The target is an Asp23/Gls24 family envelope stress response protein from Oscillospiraceae.

Target sequence: MDNVKSASRTICISDNVLSRVVELAAQEVEGVAGLSPDYDAVTVENLGGAASVNVQVIVKNGCRAVAVANQVQKAVKQGIQDMTGITTVRVNVEVGGMASAE

Starting minibinder sequence: NENEFFKMIKKAFKNNEDFDPEEFAKELEEEVKNYSKKELDELMERLRKLARHAMEEIQETAEDDEEREEKIDKLLEMFFLMRKVFRRVRAKNQ

Predicted complex (target, then binder):
Amino acid sequence: MDNVKSASRTICISDNVLSRVVELAAQEVEGVAGLSPDYDAVTVENLGGAASVNVQVIVKNGCRAVAVANQVQKAVKQGIQDMTGITTVRVNVEVGGMASAE
Amino acid sequence: NENEFFKMIKKAFKNNEDFDPEEFAKELEEEVKNYSKKELDELMERLRKLARHAMEEIQETAEDDEEREEKIDKLLEMFFLMRKVFRRVRAKNQ
């Protein structure tokens, strides 16, 4: 039978799915006001057996940015592993700003 | 316990047009508000297994890419909404 479609039968997780997972997981974190409004606030690379993620968040006023960023990294990494089974996940979190007066 | 949880999930999926995430979250929180941290962790683990099985089933049974992506998106929204509720309740239960 042809060249075997085993590669087409592997779990295919689109970049859109990974991006959505990152968006949802980051916003679970209590100190996150939202994602940065920049067009590249979430970038993902699905490398087959690994994933690389960059996410930029806006931190709520009064929250400690470093602590929030660490929680986001953990939540995003775990969320990707929960939904996809990818075990090698690199997550970089940037704080793009603080929510003003609110 | 697990049957109640599945019933809530199925209701949310079937009521897409009238689905209200805030109302669902309040109902879920009320259902689990008295769970211990251990019970919440166990329920979350079962949720992870169910979500992965659903993801695999969608990828194997969807007729085209558009249907697959739509079903996956709804699954993800529900999964992370429930994660958020469980984390909130867990934090309240010292």

All structures and binding effects described here are computed, not measured.

True or false: with F80->H in helix 4, the binder no longer binds as well as the template (the best design so far, here the starting one).

Prediction: True, it binds far less well. The binder's F80 lies against the target's V21, L24, A25, G79 and M83, whereas the mutant cannot be placed reliably on the target. Histidine is probably too small and polar for this greasy patch.

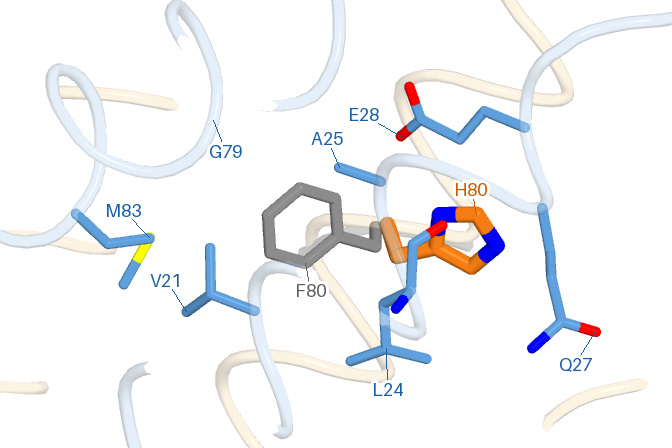
F80->H overlaid on the template's pose near target V21, L24, A25 and M83, with the old side chain gray, the new one orange and target residues blue. In every panel, a dashed line is a polar contact in that particular model; only those that persist from model to model count as bonds in the text.

Should D73->I in helix 4 be avoided?

Prediction: No, it boosts binding, and this mutant becomes the template. A salt bridge to the target's R20 gives way to packing against the same arginine. Isoleucine may suit the nonpolar stem of R20 while the binder's E77 still pairs with its charge. Elsewhere, binder F80 gains contact with target E28, while target D82 loses its salt bridge to binder R48 and its packing with binder R52.

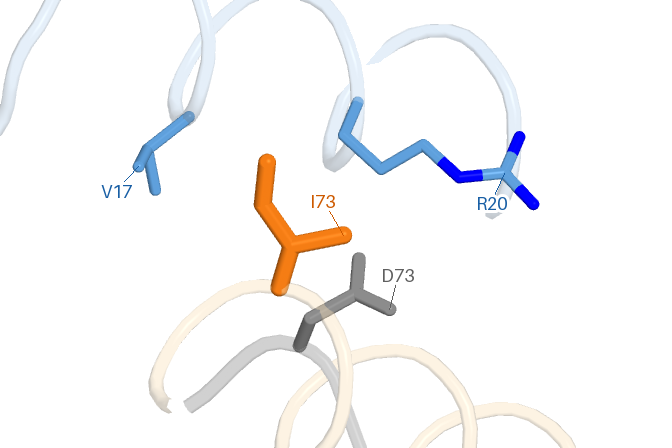
D73->I beside target V17 and R20.

Statement: E69->K in helix 4 would impair recognition of the target. True?

Prediction: True, recognition would suffer. The binder's E69 hydrogen-bonds to target S14 and N16 and rests against N16 and V17. Lysine only grazes S14 and N16, probably because it cannot accept hydrogen bonds as a carboxylate does.

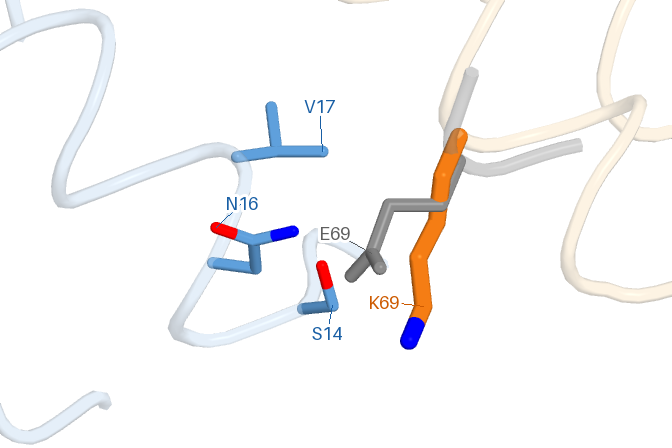
E69->K beside target S14, N16 and V17.

Does E77->Y in helix 4 reduce binding to the target?

Prediction: Yes, it reduces it sharply. The binder's E77 lies along target R20 and L24 and forms a salt bridge with R20. Tyrosine keeps only a faint touch on L24. With binder D73 already replaced, the edit likely leaves that arginine without an acidic partner.

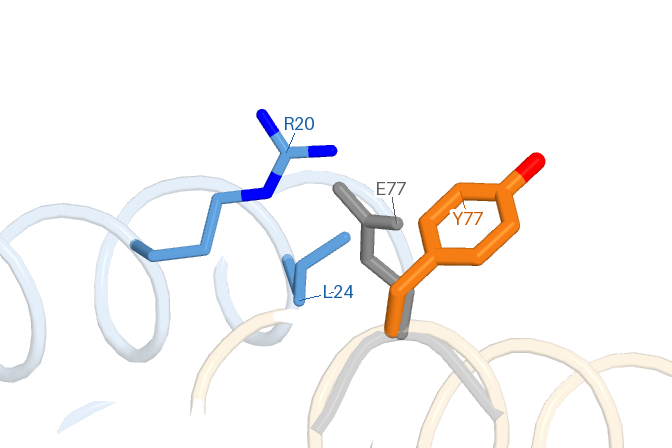
E77->Y beside target R20 and L24.

Can I order R83->Y, in helix 4, without worrying about losing binding?

Prediction: No, binding likely drops. The binder's R83 forms salt bridges with target E28 and D82, while uncharged tyrosine finds no lasting contact. Binder R48 regains its bridge to D82, but that apparently does not make up the loss.

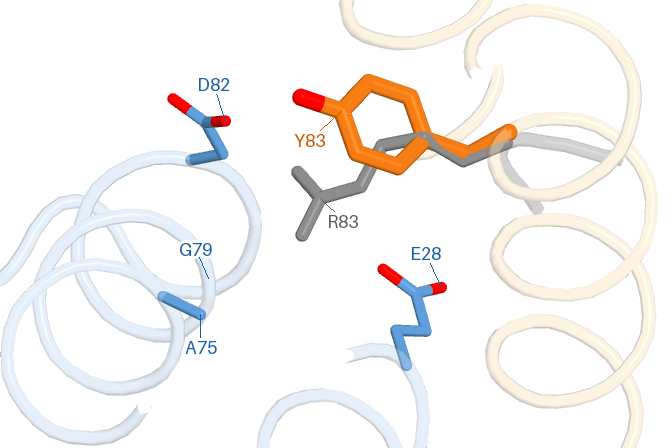
R83->Y among target E28, A75, G79 and D82.

True or false: with F80->L, the binder no longer holds the target as well as the template does.

Prediction: True, binding is much weaker. The template's F80 touches target V21, L24, A25, E28, G79 and M83, but the leucine mutant has no dependable bound arrangement. Being hydrophobic does not seem to be enough here.

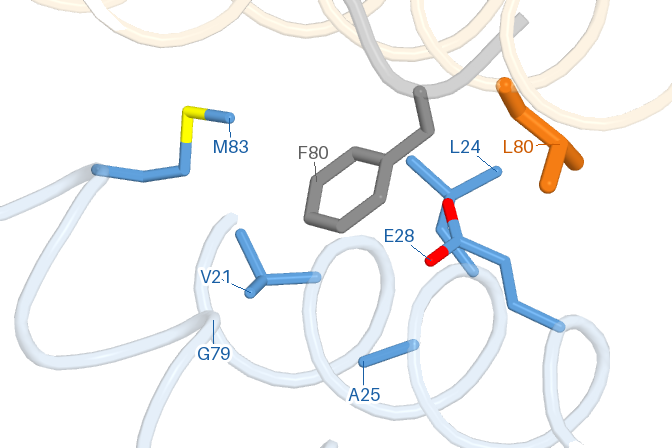
F80->L among target V21, L24, A25, E28, G79 and M83.

Should F80->I be avoided?

Prediction: Yes, binding falls steeply. Again the model cannot settle how the mutant sits on the target. Compact, branched isoleucine probably cannot cover the surface that the flat ring spans around target L24 and A25.

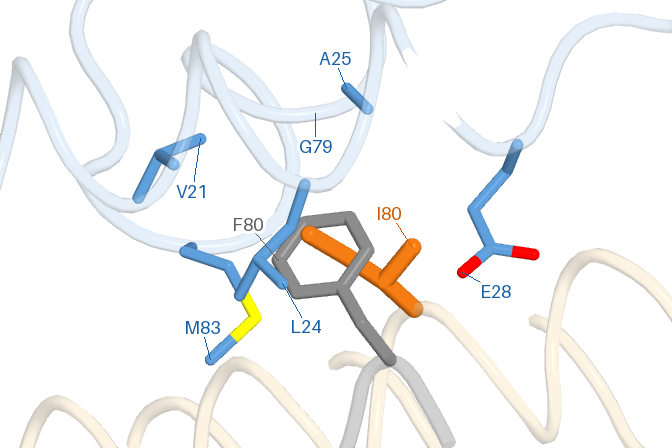
F80->I among target V21, L24, A25, E28, G79 and M83.

Statement: H53->Y in helix 3 would impair recognition of the target. True?

Prediction: Not true; recognition stays about steady. Neither histidine nor tyrosine makes a persistent contact with the target, which likely explains the indifference. The template keeps H53.

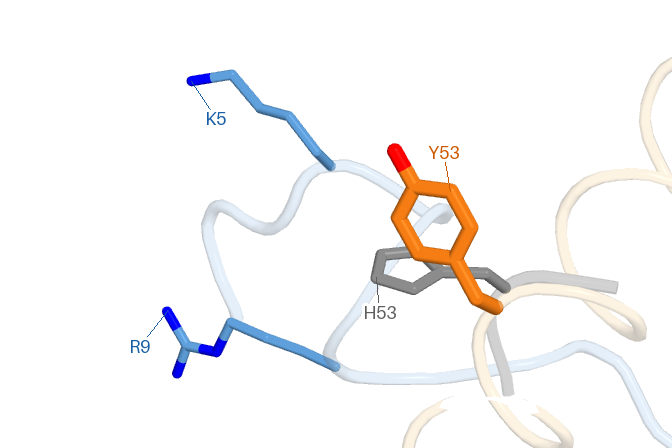
H53->Y shown with target K5 and R9.

Does E77->I reduce binding to the target?

Prediction: Yes, it reduces it. Isoleucine keeps the contact with target L24 but gives up both the packing and the salt bridge with R20, while binder F79 gains contact with target D82. Both replacements of E77 lose the bridge and fare worse, which suggests that the charge matters. Better contact with L24 may be why isoleucine costs less than tyrosine.

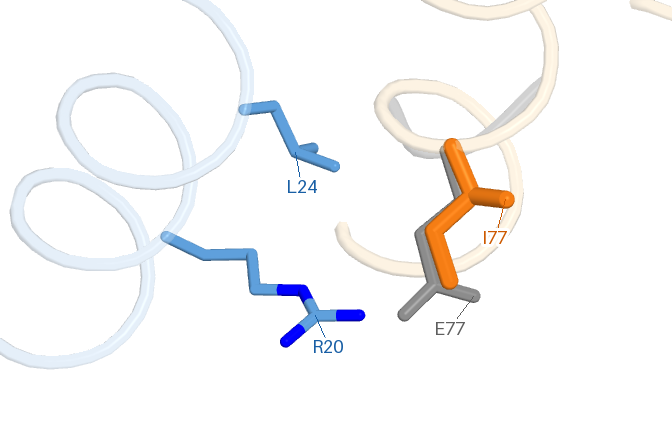
E77->I beside target R20 and L24.

Can I order I72->V, in helix 4, without worrying about losing binding?

Prediction: Yes, binding should hold roughly steady. Both side chains rest against target V17, so the extra carbon of isoleucine seems dispensable. With no clear gain, the edit is not carried forward.

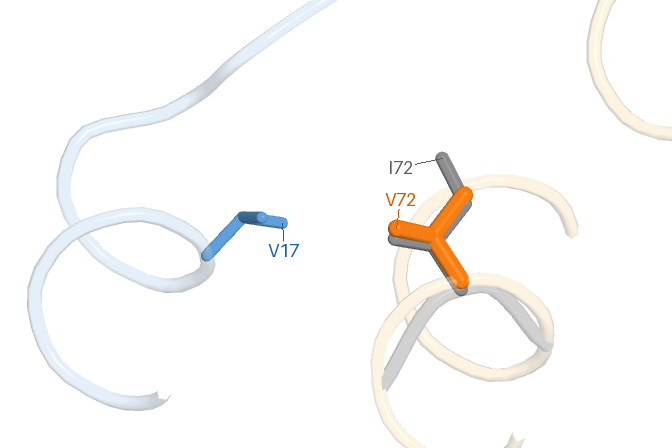
I72->V beside target V17.

True or false: with E56->D in helix 3, the binder no longer binds as well as the template.

Prediction: False; it binds about as well. The binder's E56 leans on target I11, whereas the shorter aspartate forms a salt bridge with target R9. The exchange appears to be even, and the template keeps E56.

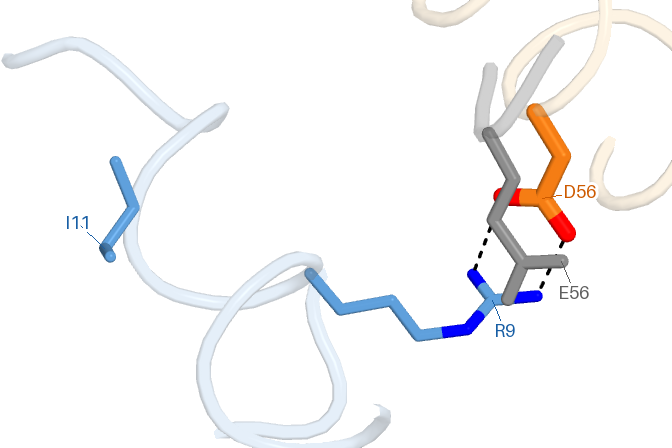
E56->D beside target R9 and I11.

Should F80->M be avoided?

Prediction: Yes, binding drops a long way. Methionine still reaches target L24 and A25 but loses V21, E28, G79 and M83. Binder R52 also slips off target M83, while binder F79 picks up target D82. A slim, flexible chain seems a poor substitute for a broad, rigid ring.

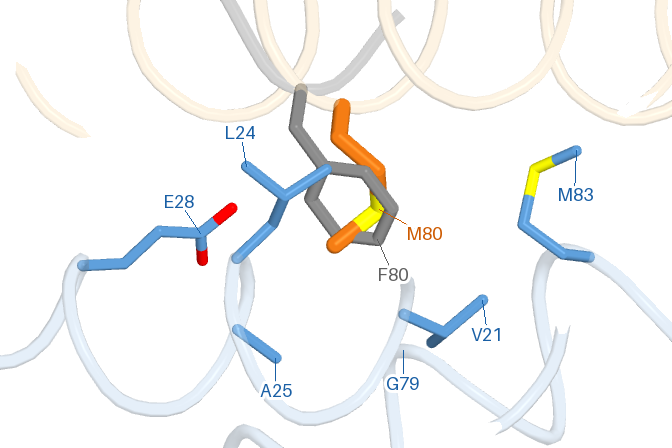
F80->M among target V21, L24, A25, E28, G79 and M83.

Statement: E69->D would impair recognition of the target. True?

Prediction: Not true; recognition would improve, and this mutant becomes the template. Aspartate keeps the hydrogen bond to target S14 and the contact with V17, but lets go of N16. Elsewhere, binder R52 gains a hydrogen bond to the backbone of target M83, and binder F80 loses contact with target V21. The shorter acid may hold S14 with less flexibility to give up, though the contacts alone do not settle the cause.

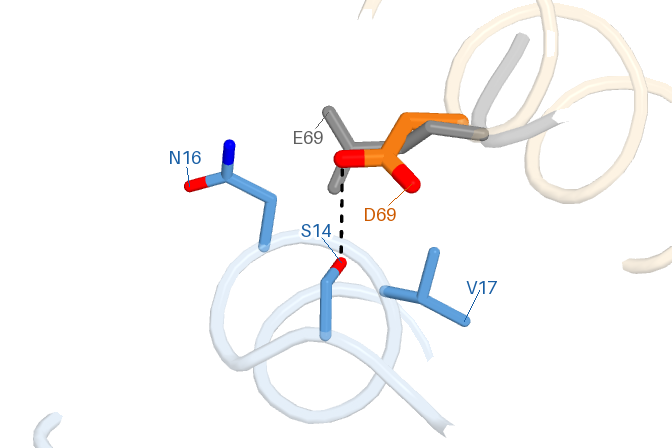
E69->D beside target S14, N16 and V17.

Does R68->E in helix 4 reduce binding to the target?

Prediction: No, binding stays about level. Arginine only brushes target S14, and glutamate only brushes target C12, so the position is probably too peripheral for its charge to matter. Binder R52 loses its hydrogen bond to the backbone of target M83 at no evident cost. The template keeps R68.

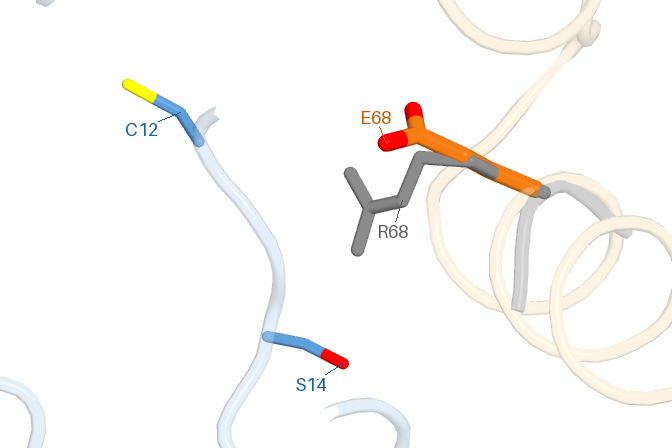
R68->E beside target C12 and S14.

Can I order F79->S, in helix 4, without worrying about losing binding?

Prediction: No, expect binding to drop. Serine still touches target M83, but a small polar group probably covers methionine less well than a phenyl ring does. Binder R52 also loses its packing and backbone hydrogen bond with M83. New contacts from binder Q59 to target I11 and from binder F80 to M83 do not appear to compensate.

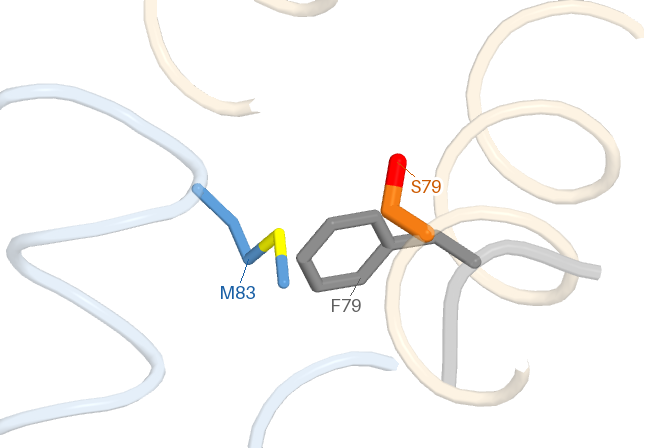
F79->S beside target M83.

True or false: with F80->Y, the binder no longer binds as well as the template.

Prediction: False; binding is about the same. Tyrosine meets target L24, A25 and E28, just as F80 does in the current template. Set against histidine, leucine, isoleucine and methionine, this suggests that the site needs a six-membered aromatic ring. Binder R52 loses its hydrogen bond to the backbone of target M83, and binder R83 its salt bridge to target D82, with no clear net penalty. The template keeps F80.

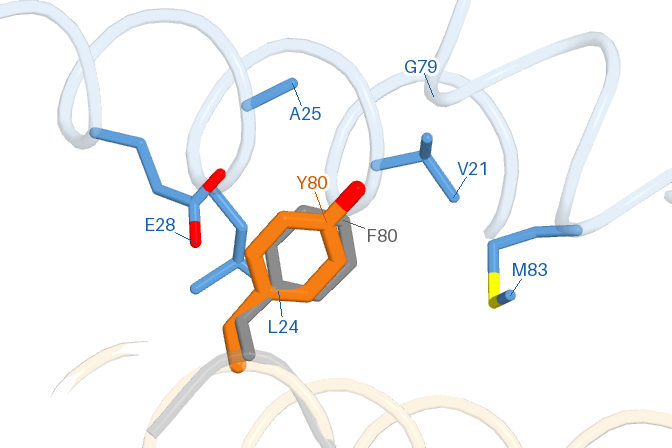
F80->Y among target V21, L24, A25, E28, G79 and M83.

Should R48->L in helix 3 be avoided?

Prediction: Not necessarily; it is about neutral. Leucine stays against target D82 but cannot make arginine's hydrogen bond to that residue's backbone. Binder R52 leaves target M83 and takes up such a bond, which may offset the loss, and binder Q59 gains contact with target I11. The edit is not carried forward.

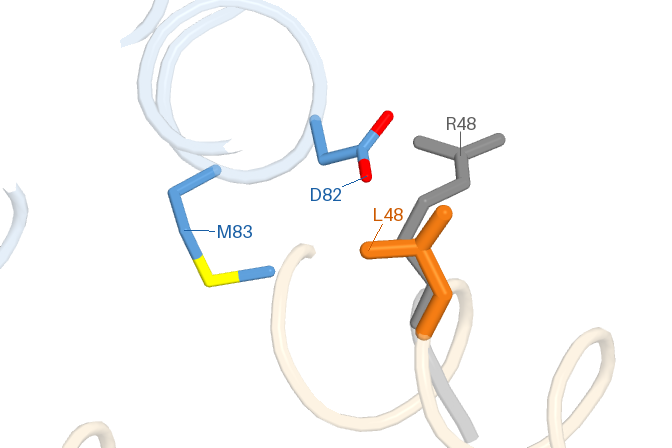
R48->L beside target D82 and M83.

The best design overall carries D73->I and E69->D. It is predicted to bind far better than the starting design, and its interface is modelled with confidence.

Final sequence: NENEFFKMIKKAFKNNEDFDPEEFAKELEEEVKNYSKKELDELMERLRKLARHAMEEIQETAEDDEERDEKIIKLLEMFFLMRKVFRRVRAKNQ

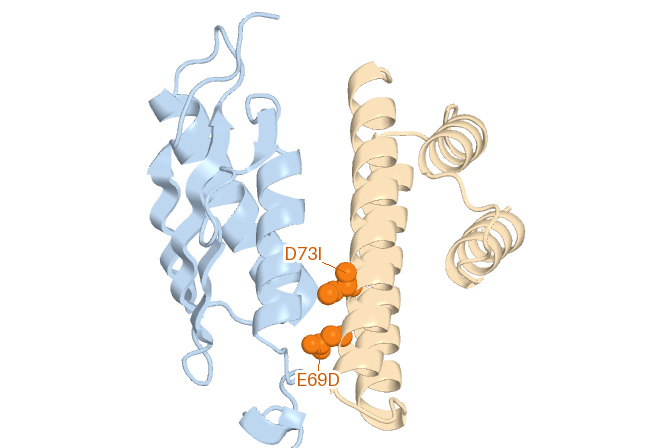
The final complex, with the target pale blue, the binder pale orange and the side chains from D73->I and E69->D as orange spheres.

The predictions favor a binder whose helix 4 lays nonpolar side chains over the target's V17, V21, L24, A25 and M83. Binder position 80 does best with phenylalanine or tyrosine, 79 prefers phenylalanine to serine, 73 prefers isoleucine to aspartate, and 72 accepts isoleucine or valine. Binder L76 also sits in this patch but is untested.

Around that core, the predictions favor matched polar partners: aspartate at binder position 69 for target S14, glutamate at 77 for target R20, and arginine at 83 for target E28 and D82, with the untested binder R87 also pairing with E28. Binder positions 48, 53, 56 and 68 each tolerate the one edit tried. The changes to avoid, because they are expected to weaken binding, are histidine or a nonaromatic side chain at 80, loss of the charge at 77 or 83, lysine at 69 and serine at 79.